The target is an HTH cro/C1-type domain-containing protein, or possibly one domain of it, with the sequence: MGQGTLLFRASLGAVLRAERMRQSMTLRDLSARARVSLGYISEIERGQKEASSELLAALCEALDLPLSSVLRDVSDHVETQELALLPVPGLVERDLRAGDGDVVASAA

The starting binder is a nanobody, numbered sequentially along its chain: QVQLVESGGGLVQPGGSLRLSCAASGFTDDDYLIAWFRQAPGKEREGVSWLSGNGLFTTYVDSVKDRFTISRHNANNTVYLQMNMLKPEDTAIYYCAARERRGRSLRYSDFKYWGQGTQVTVSS

Predicted starting complex, target first:
Amino acid sequence: MGQGTLLFRASLGAVLRAERMRQSMTLRDLSARARVSLGYISEIERGQKEASSELLAALCEALDLPLSSVLRDVSDHVETQELALLPVPGLVERDLRAGDGDVVASAA
Amino acid sequence: QVQLVESGGGLVQPGGSLRLSCAASGFTDDDYLIAWFRQAPGKEREGVSWLSGNGLFTTYVDSVKDRFTISRHNANNTVYLQMNMLKPEDTAIYYCAARERRGRSLRYSDFKYWGQGTQVTVSS
Repeated sequence: MGQGTLLFRASLGAVLRAERMRQSMTLRDLSARARVSLGYISEIERGQKEASSELLAALCEALDLPLSSVLRDVSDHVETQELALLPVPGLVERDLRAGDGDVVASAA
Repeated sequence: QVQLVESGGGLVQPGGSLRLSCAASGFTDDDYLIAWFRQAPGKEREGVSWLSGNGLFTTYVDSVKDRFTISRHNANNTVYLQMNMLKPEDTAIYYCAARERRGRSLRYSDFKYWGQGTQVTVSS
């Protein structure tokens, strides 16, 4: 399915894994706290499974993080990936605003 | 008033290293995405590396991956670009730039703040 779905899954997985590792938690520790199978968490961290809203809430609670913080980190990860894929200059502006989309080499 | 000032450019031989600095001032928080761009003579400007506003995530254009490292030192609000294994193709003026993290669009013009650039020349 769409590339946006894969990007979201990869970004959420990366954020959750980074946080788990920052807290020095094993997959087994997180599995026990969240009451979610170890294999399922592993697949989510690798971007290979979708986390339902209930599962995401359980994982955030188990990591002692507000959902809003996790979503902000996911947004940051997605943004860096999207920017790296966009051509510089011109094309981005045409994609977003036809009338505003003058090809502009932004001044330095 | 946000300002960005680059430094650290220079002349280096192929295979050498340089570290560019982007000193940022006037930021009210750490929610700006910082990026490095470069423009070689006769070419269009291109993105090189991106650092998320929270400082946790980095991305690189393929041609510099594994050779360049972007990082931030929060104590002095400076973003660095460590450039290793430099090649003649890396010769360019390098610019740091910043955009607000909460942009509603994904546009190059969303980078509102730009440094004046620093020259990197890689030649024998």

All structures and outcomes described here are computed predictions, and none has been tested by experiment.

Due to L56K/S105T, the interaction is predicted to be reinforced. In CDR2 of the binder, L56 has no stable partner, whereas K56 forms a salt bridge with target D73. Position 105, in CDR3, makes no lasting contact as either serine or threonine. The binder shifts on the target, and its R101 stops packing against target D76. The new charge pair is the likeliest source of the gain, although neither edit is tested alone. This design becomes the baseline.

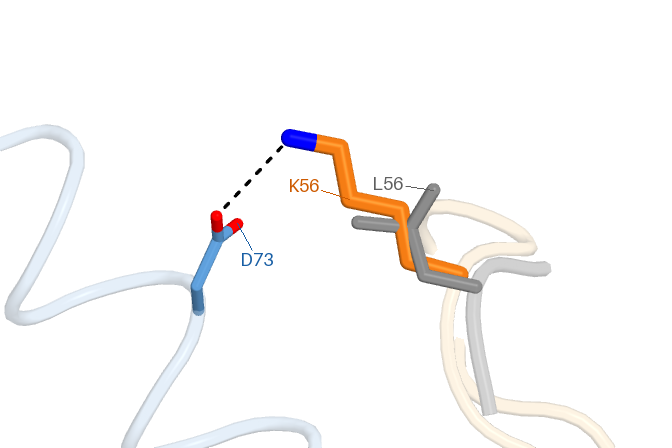
L56K is shown beside target D73, with the old side chain in gray, the new one in orange and the target in blue. The close-ups each come from a single predicted structure, whose polar contacts are dashed; only those that persist from model to model count as bonds in the text.

The predicted effect of L33V/T105E on binding is neutral. In CDR1, L33 lies against target E79 and L83, and the shorter valine keeps only the contact with L83. The glutamate at 105 finds no stable partner. Elsewhere, binder T59 gains packing against target Q81, and binder Y108 against target P89. The two edits could each be harmless or could cancel one another, and neither is kept from this design.

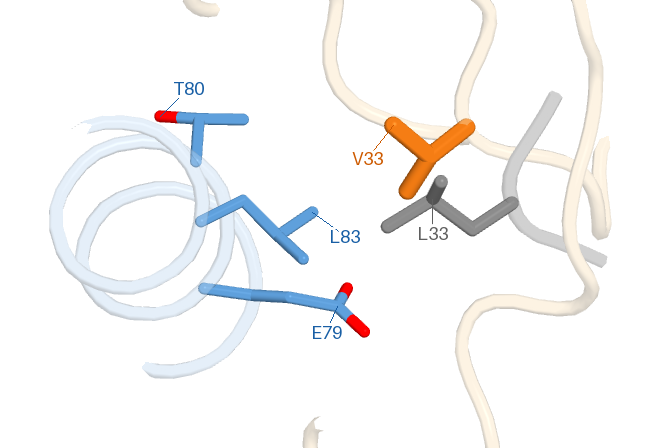
L33V is shown with target E79, T80 and L83.

In this binder, W50V/R99I sharply reduces predicted binding. The large ring of W50, in CDR2, covers target L83 and A84, while valine touches T80 and L83 instead. In CDR3, isoleucine preserves the packing of R99 against target L83 but cannot replace its salt bridge with E79. The binder moves and its R101 pairs with E79, apparently without making up the loss. Both the smaller nonpolar surface and the missing charge may contribute. The baseline is retained.

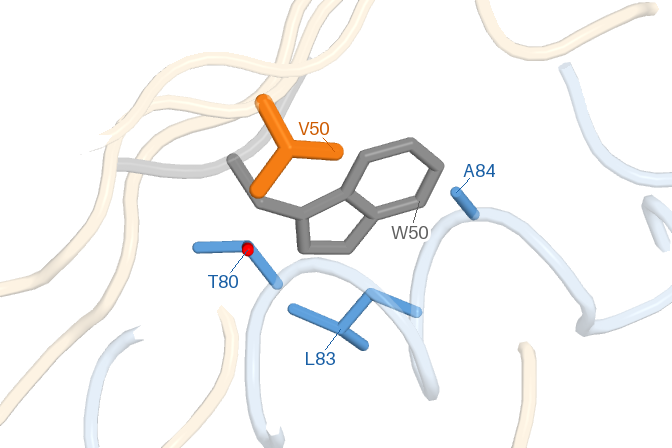
W50V is shown with target T80, L83 and A84.

With L33E/F111I, modelled binding worsens greatly. In the baseline, L33 and the CDR3 residue F111 both rest on target L83, and L33 also meets target E79. The variant cannot be placed reliably, so its contacts are unknown. A plausible reading is that glutamate brings a negative charge next to both an acid and a leucine, while isoleucine gives L83 less cover than an aromatic ring. Both edits are discarded.

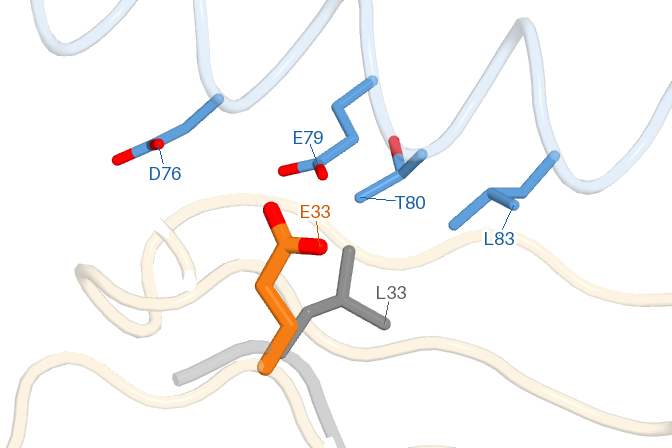
L33E is laid onto the baseline pose, near target D76, E79, T80 and L83.

Due to S52T/Y108R, the computed interaction is severely undermined. The small S52 of CDR2 sits against target D76, while Y108 of CDR3 packs against target L86 and hydrogen bonds to the backbone of target L83. No dependable arrangement emerges for the variant. The extra methyl group of threonine may crowd D76, and arginine may be a poor substitute for a ring beside a leucine, but these effects cannot be separated. The baseline stands.

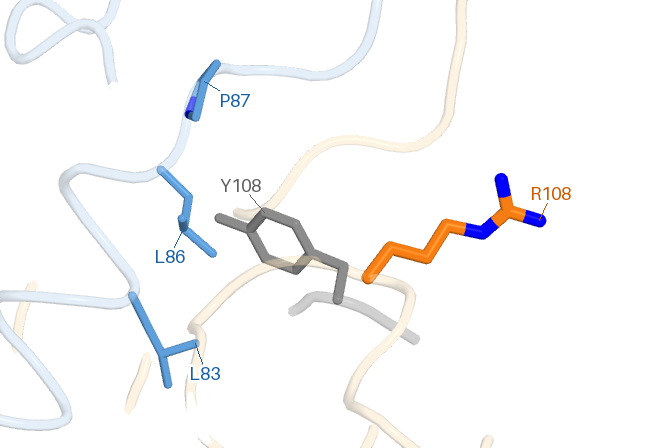
Y108R is superimposed on the baseline pose, with target L83, L86 and P87.

The effect of L33V alone on binding is predicted to be favorable. Valine again keeps target L83 and gives up the contact that leucine made with target E79. As the binder repositions, its R102 gains a salt bridge with target D76 and a backbone hydrogen bond to E79, and its Y108 reaches target P89, although its N54 no longer packs against D76. The smaller side chain may let CDR3 settle differently against the target helix. Since L33V/T105E was neutral against the same baseline, T105E seems to have offset the benefit, perhaps by adding negative charge to a binder that faces an acidic surface. L33V is carried forward.

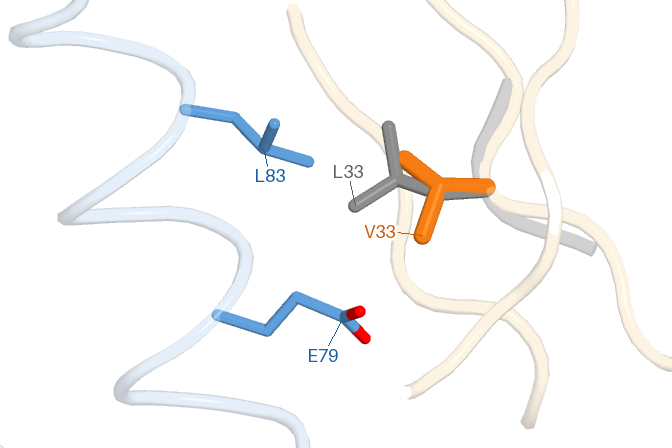
L33V is shown with target E79 and L83, the previous binder being laid onto the new pose.

In the new baseline, F57R/L106H is expected to reduce binding drastically. F57, in CDR2, spreads its ring across target V15, D73, D76 and H77, and L106, in CDR3, nestles among target E82, L83 and L86. The edited binder has no trustworthy placement. Both edits make a packing side chain more polar, and any attraction between arginine and the nearby aspartates is evidently too little to rescue the pair. Neither is adopted.

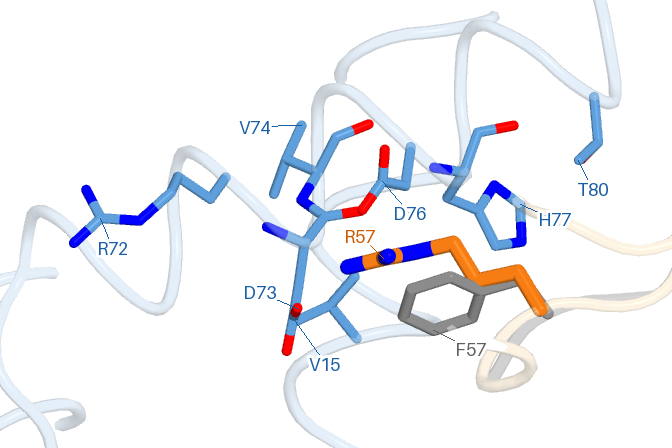
F57R is laid onto the baseline pose, among target residues including V15, D73, D76 and H77.

When E100L is introduced, predicted binding holds. This CDR3 position only grazes target E79, whether it carries glutamate or leucine, although the binder shifts. Removing a negative charge might seem useful against an acidic helix, but the side chain appears too peripheral to matter. The baseline keeps E100.

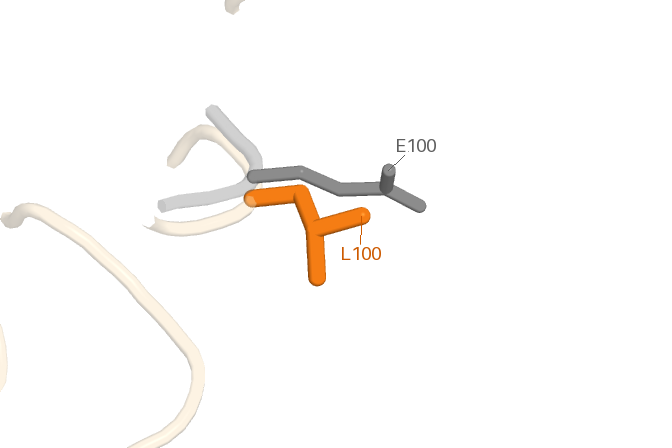
E100L is shown with no target residue near enough to be drawn.

Due to R102G, the modelled interaction is reinforced. The arginine forms a salt bridge with target D76 and a hydrogen bond to the backbone of target R72, and glycine gives up both. The hydrogen bond from the binder's backbone at 102 to target E79 survives, and in the adjusted pose binder S52 and N54 regain their packing against D76. Removing the long side chain may leave CDR2 more room at this aspartate, or glycine may ease the bend of the loop. A salt bridge can thus be worth less than the fit around it. R102G joins the baseline.

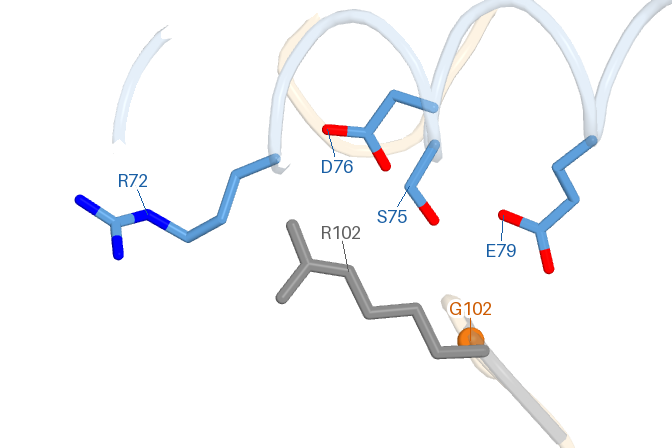
R102G is shown with target R72, S75, D76 and E79.

The computed effect of L51I/G102K on binding is detrimental. Position 51, in CDR2, only brushes target T80 as either leucine or isoleucine. Lysine at 102 loses the backbone hydrogen bond to target E79 and finds no lasting partner, despite the acids nearby. Binder S52 also leaves target D76, and binder N54 loses its hydrogen bonds to target D73 and D76. This fits the idea that a long side chain at 102 disturbs CDR2, though L51I lies within that loop and may share responsibility. The design is set aside.

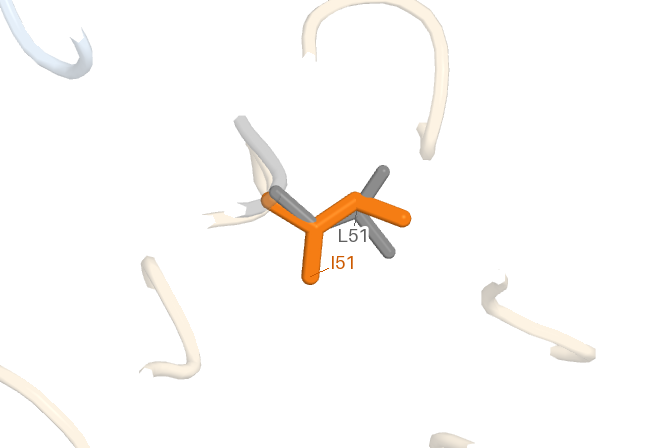
L51I is shown without target residues, as none lies close enough.

In this binder, K56G/L106E greatly reduces expected binding. Glycine removes the side chain that pairs with target D73, and glutamate replaces a leucine lying against target E82 and L83. The variant's position is too uncertain for contacts to be assigned. Repulsion from E82, lost nonpolar packing and the missing salt bridge are all reasonable causes. K56 and L106 stay in the baseline.

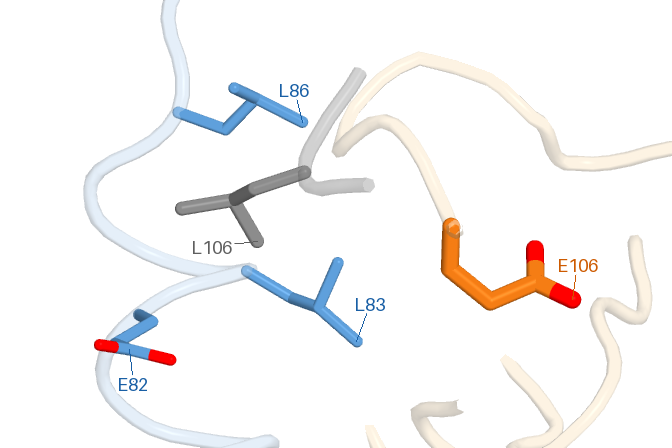
L106E is superimposed on the baseline pose, beside target E82, L83 and L86.

For L51F/N54Y, the prediction is that binding worsens markedly. The short amide of N54 hydrogen bonds to target D73 and D76 and packs against the latter, an arrangement that a tyrosine is unlikely to reproduce. L51 scarcely meets target T80, but phenylalanine there could alter the packing of the nanobody itself. No reliable complex is available to test either idea, and the baseline is unchanged.

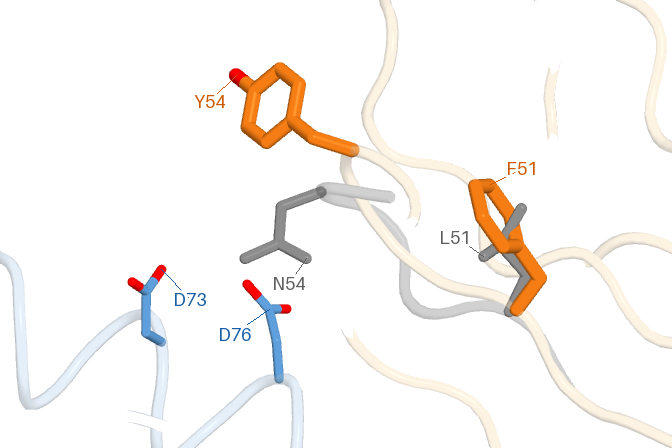
N54Y and L51F are laid onto the baseline pose, with target D73 and D76.

Due to V33S/G102W, the predicted interaction is undermined. In the current baseline V33 contacts both target E79 and L83, whereas serine only skims L83. Tryptophan at 102, like lysine before it, loses the backbone hydrogen bond to E79 and gains no stable contact. The binder moves, and its T59 loses hydrogen bonds to target T80 and Q81. Serine may be too small and polar for position 33, and tryptophan too bulky for 102. Neither edit is kept.

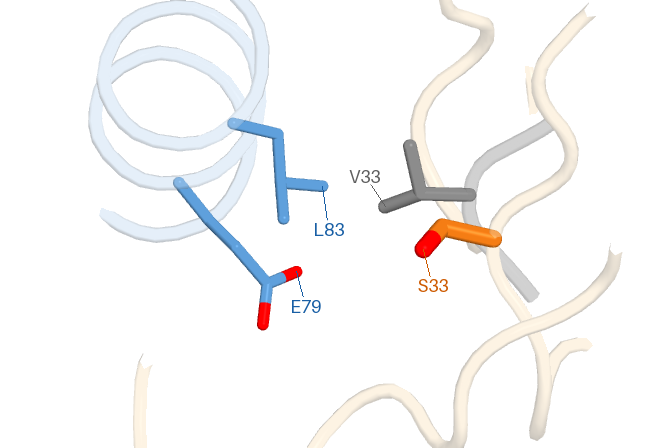
V33S is shown with target E79 and L83.

The effect of E100P/D110S on modelled binding is neutral. Proline at 100 remains at the fringe of target E79, and CDR3 position 110 has no persistent target contact before or after the edit. The pose changes, but removing these two outlying negative charges brings no net benefit, in line with E100L. The baseline remains as it is.

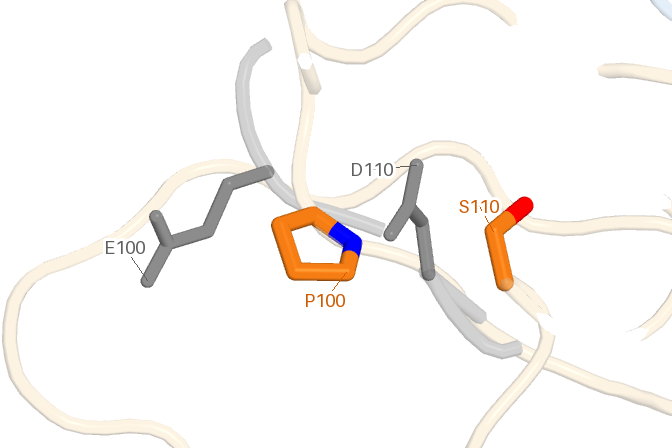
E100P and D110S are shown with no target residue in drawing range.

In the same baseline, L51P/N54Q is predicted to reduce binding severely. Glutamine keeps the amide with which N54 engages target D73 and D76, but holds it one methylene farther out. Proline replaces a leucine that hardly reaches target T80, yet it removes a backbone hydrogen bond donor and could distort the start of CDR2. The variant adopts no well-defined position, and the cost cannot be assigned to either edit. Both are dropped.

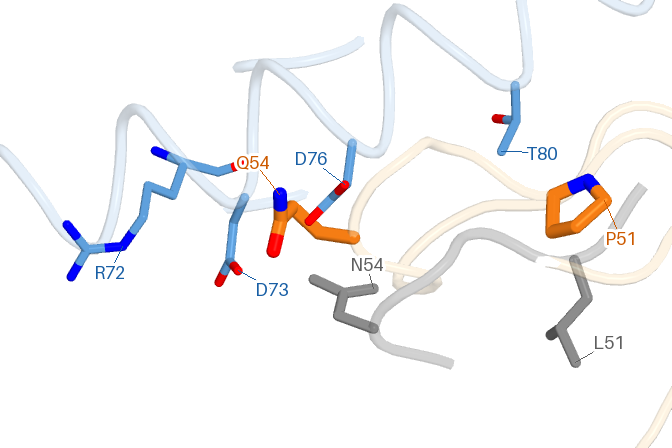
N54Q and L51P are laid onto the baseline pose, near target R72, D73, D76 and T80.

With S52R alone, computed binding worsens greatly. Serine fits against target D76, and although arginine could in principle pair with that acid, the variant cannot be positioned with any confidence. The site probably lacks room for a long side chain, whatever its charge. The earlier design containing S52T is consistent with such a size limit, though it also carried Y108R. S52 is retained.

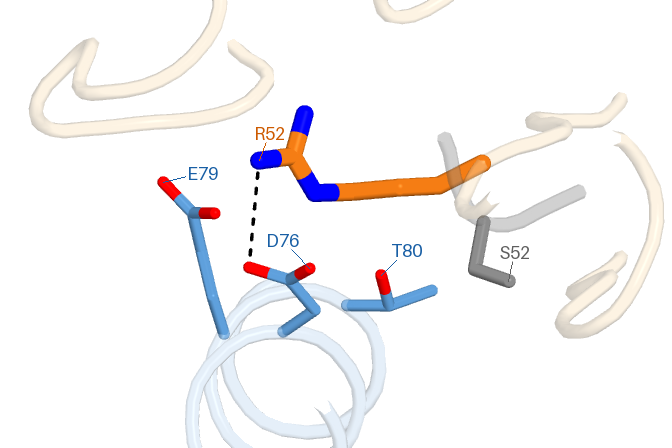
S52R is shown with target D76, E79 and T80.

After K112A, the predicted interaction is undisturbed. Neither lysine nor alanine at this CDR3 position makes a sustained contact with the target, which probably explains why the positive charge can be spared. The edit is not carried forward.

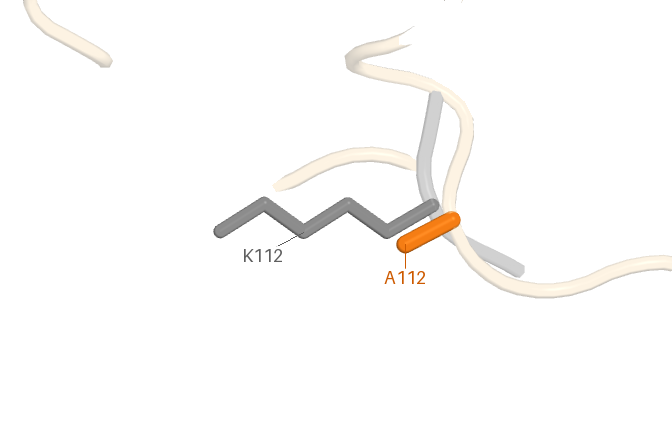
K112A is shown with no target residue close enough to appear.

The effect of D29I/G103A on binding is predicted to be favorable. Position 29, in CDR1, has no stable target contact as aspartate or isoleucine, and position 103, in CDR3, only grazes target E79 as glycine or alanine. Elsewhere, binder R99 gains packing against E79. Alanine may stiffen the loop, but the contacts of the edited residues do not explain the gain. Both edits enter the baseline.

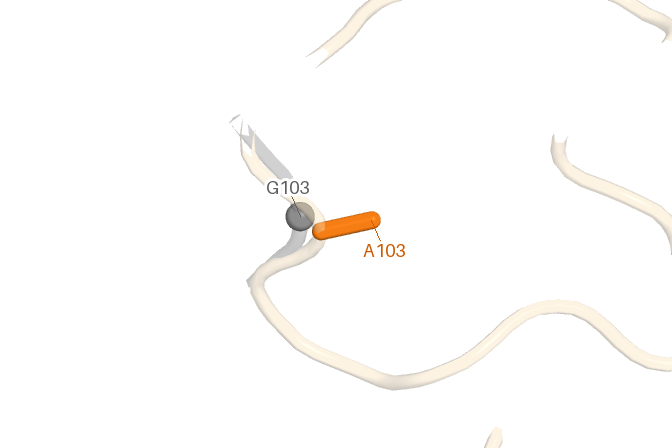
G103A is shown with the previous binder laid onto the new pose and no target residue near enough to be drawn.

The best design overall carries D29I/L33V/L56K/R102G/G103A/S105T. Its interface is modelled with confidence, and it is predicted to bind far better than the starting nanobody. Its sequence is: QVQLVESGGGLVQPGGSLRLSCAASGFTIDDYVIAWFRQAPGKEREGVSWLSGNGKFTTYVDSVKDRFTISRHNANNTVYLQMNMLKPEDTAIYYCAARERGARTLRYSDFKYWGQGTQVTVSS

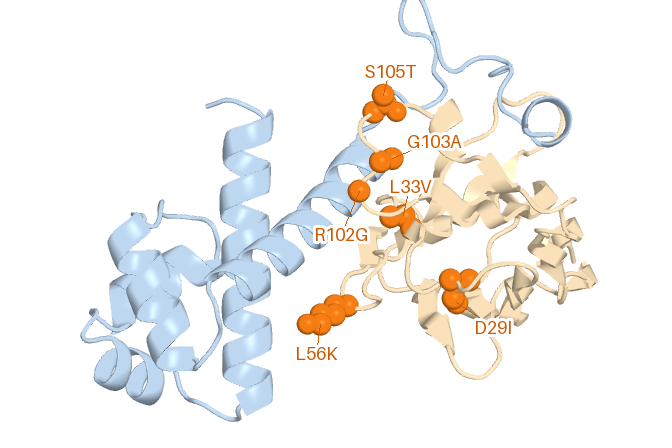
The whole final complex is shown with the target in pale blue, the binder in pale orange and the side chains that differ from the start as orange spheres.

The predictions favor a binder that matches two neighboring kinds of surface along the target helix. The first is acidic, formed by target D73, D76 and E79. Binder K56, R101 and R99, respectively, make salt bridges with these residues, while a small serine at 52 fits against D76 and a short amide at 54 hydrogen bonds to both aspartates. Binder F57 lays an aromatic ring across this region, extending to target V15 and H77, and binder T59 hydrogen bonds to target T80 and Q81. At binder position 102, glycine is the most favored of the residues tried, reaching E79 through its backbone.

The second surface is nonpolar and centers on target L83. Here the predictions favor keeping the aromatic W50 and F111 and the aliphatic L106 of the binder, with a compact valine at 33. Farther along, binder S109 and W114 meet target D102 and V104, although no edit tests their importance.

The predictions disfavor bulk at binder positions 52, 54 and 102, polar or charged replacements at 33, 57 and 106, and loss of the rings at 50, 108 and 111, with the caution that most of this evidence comes from paired edits. Removing charges at the peripheral positions 100, 110 and 112 changes little. Positive charge is expected to help where it reaches a target acid without crowding its neighbors, as it appears to at 56, but not where it comes at the expense of a close fit.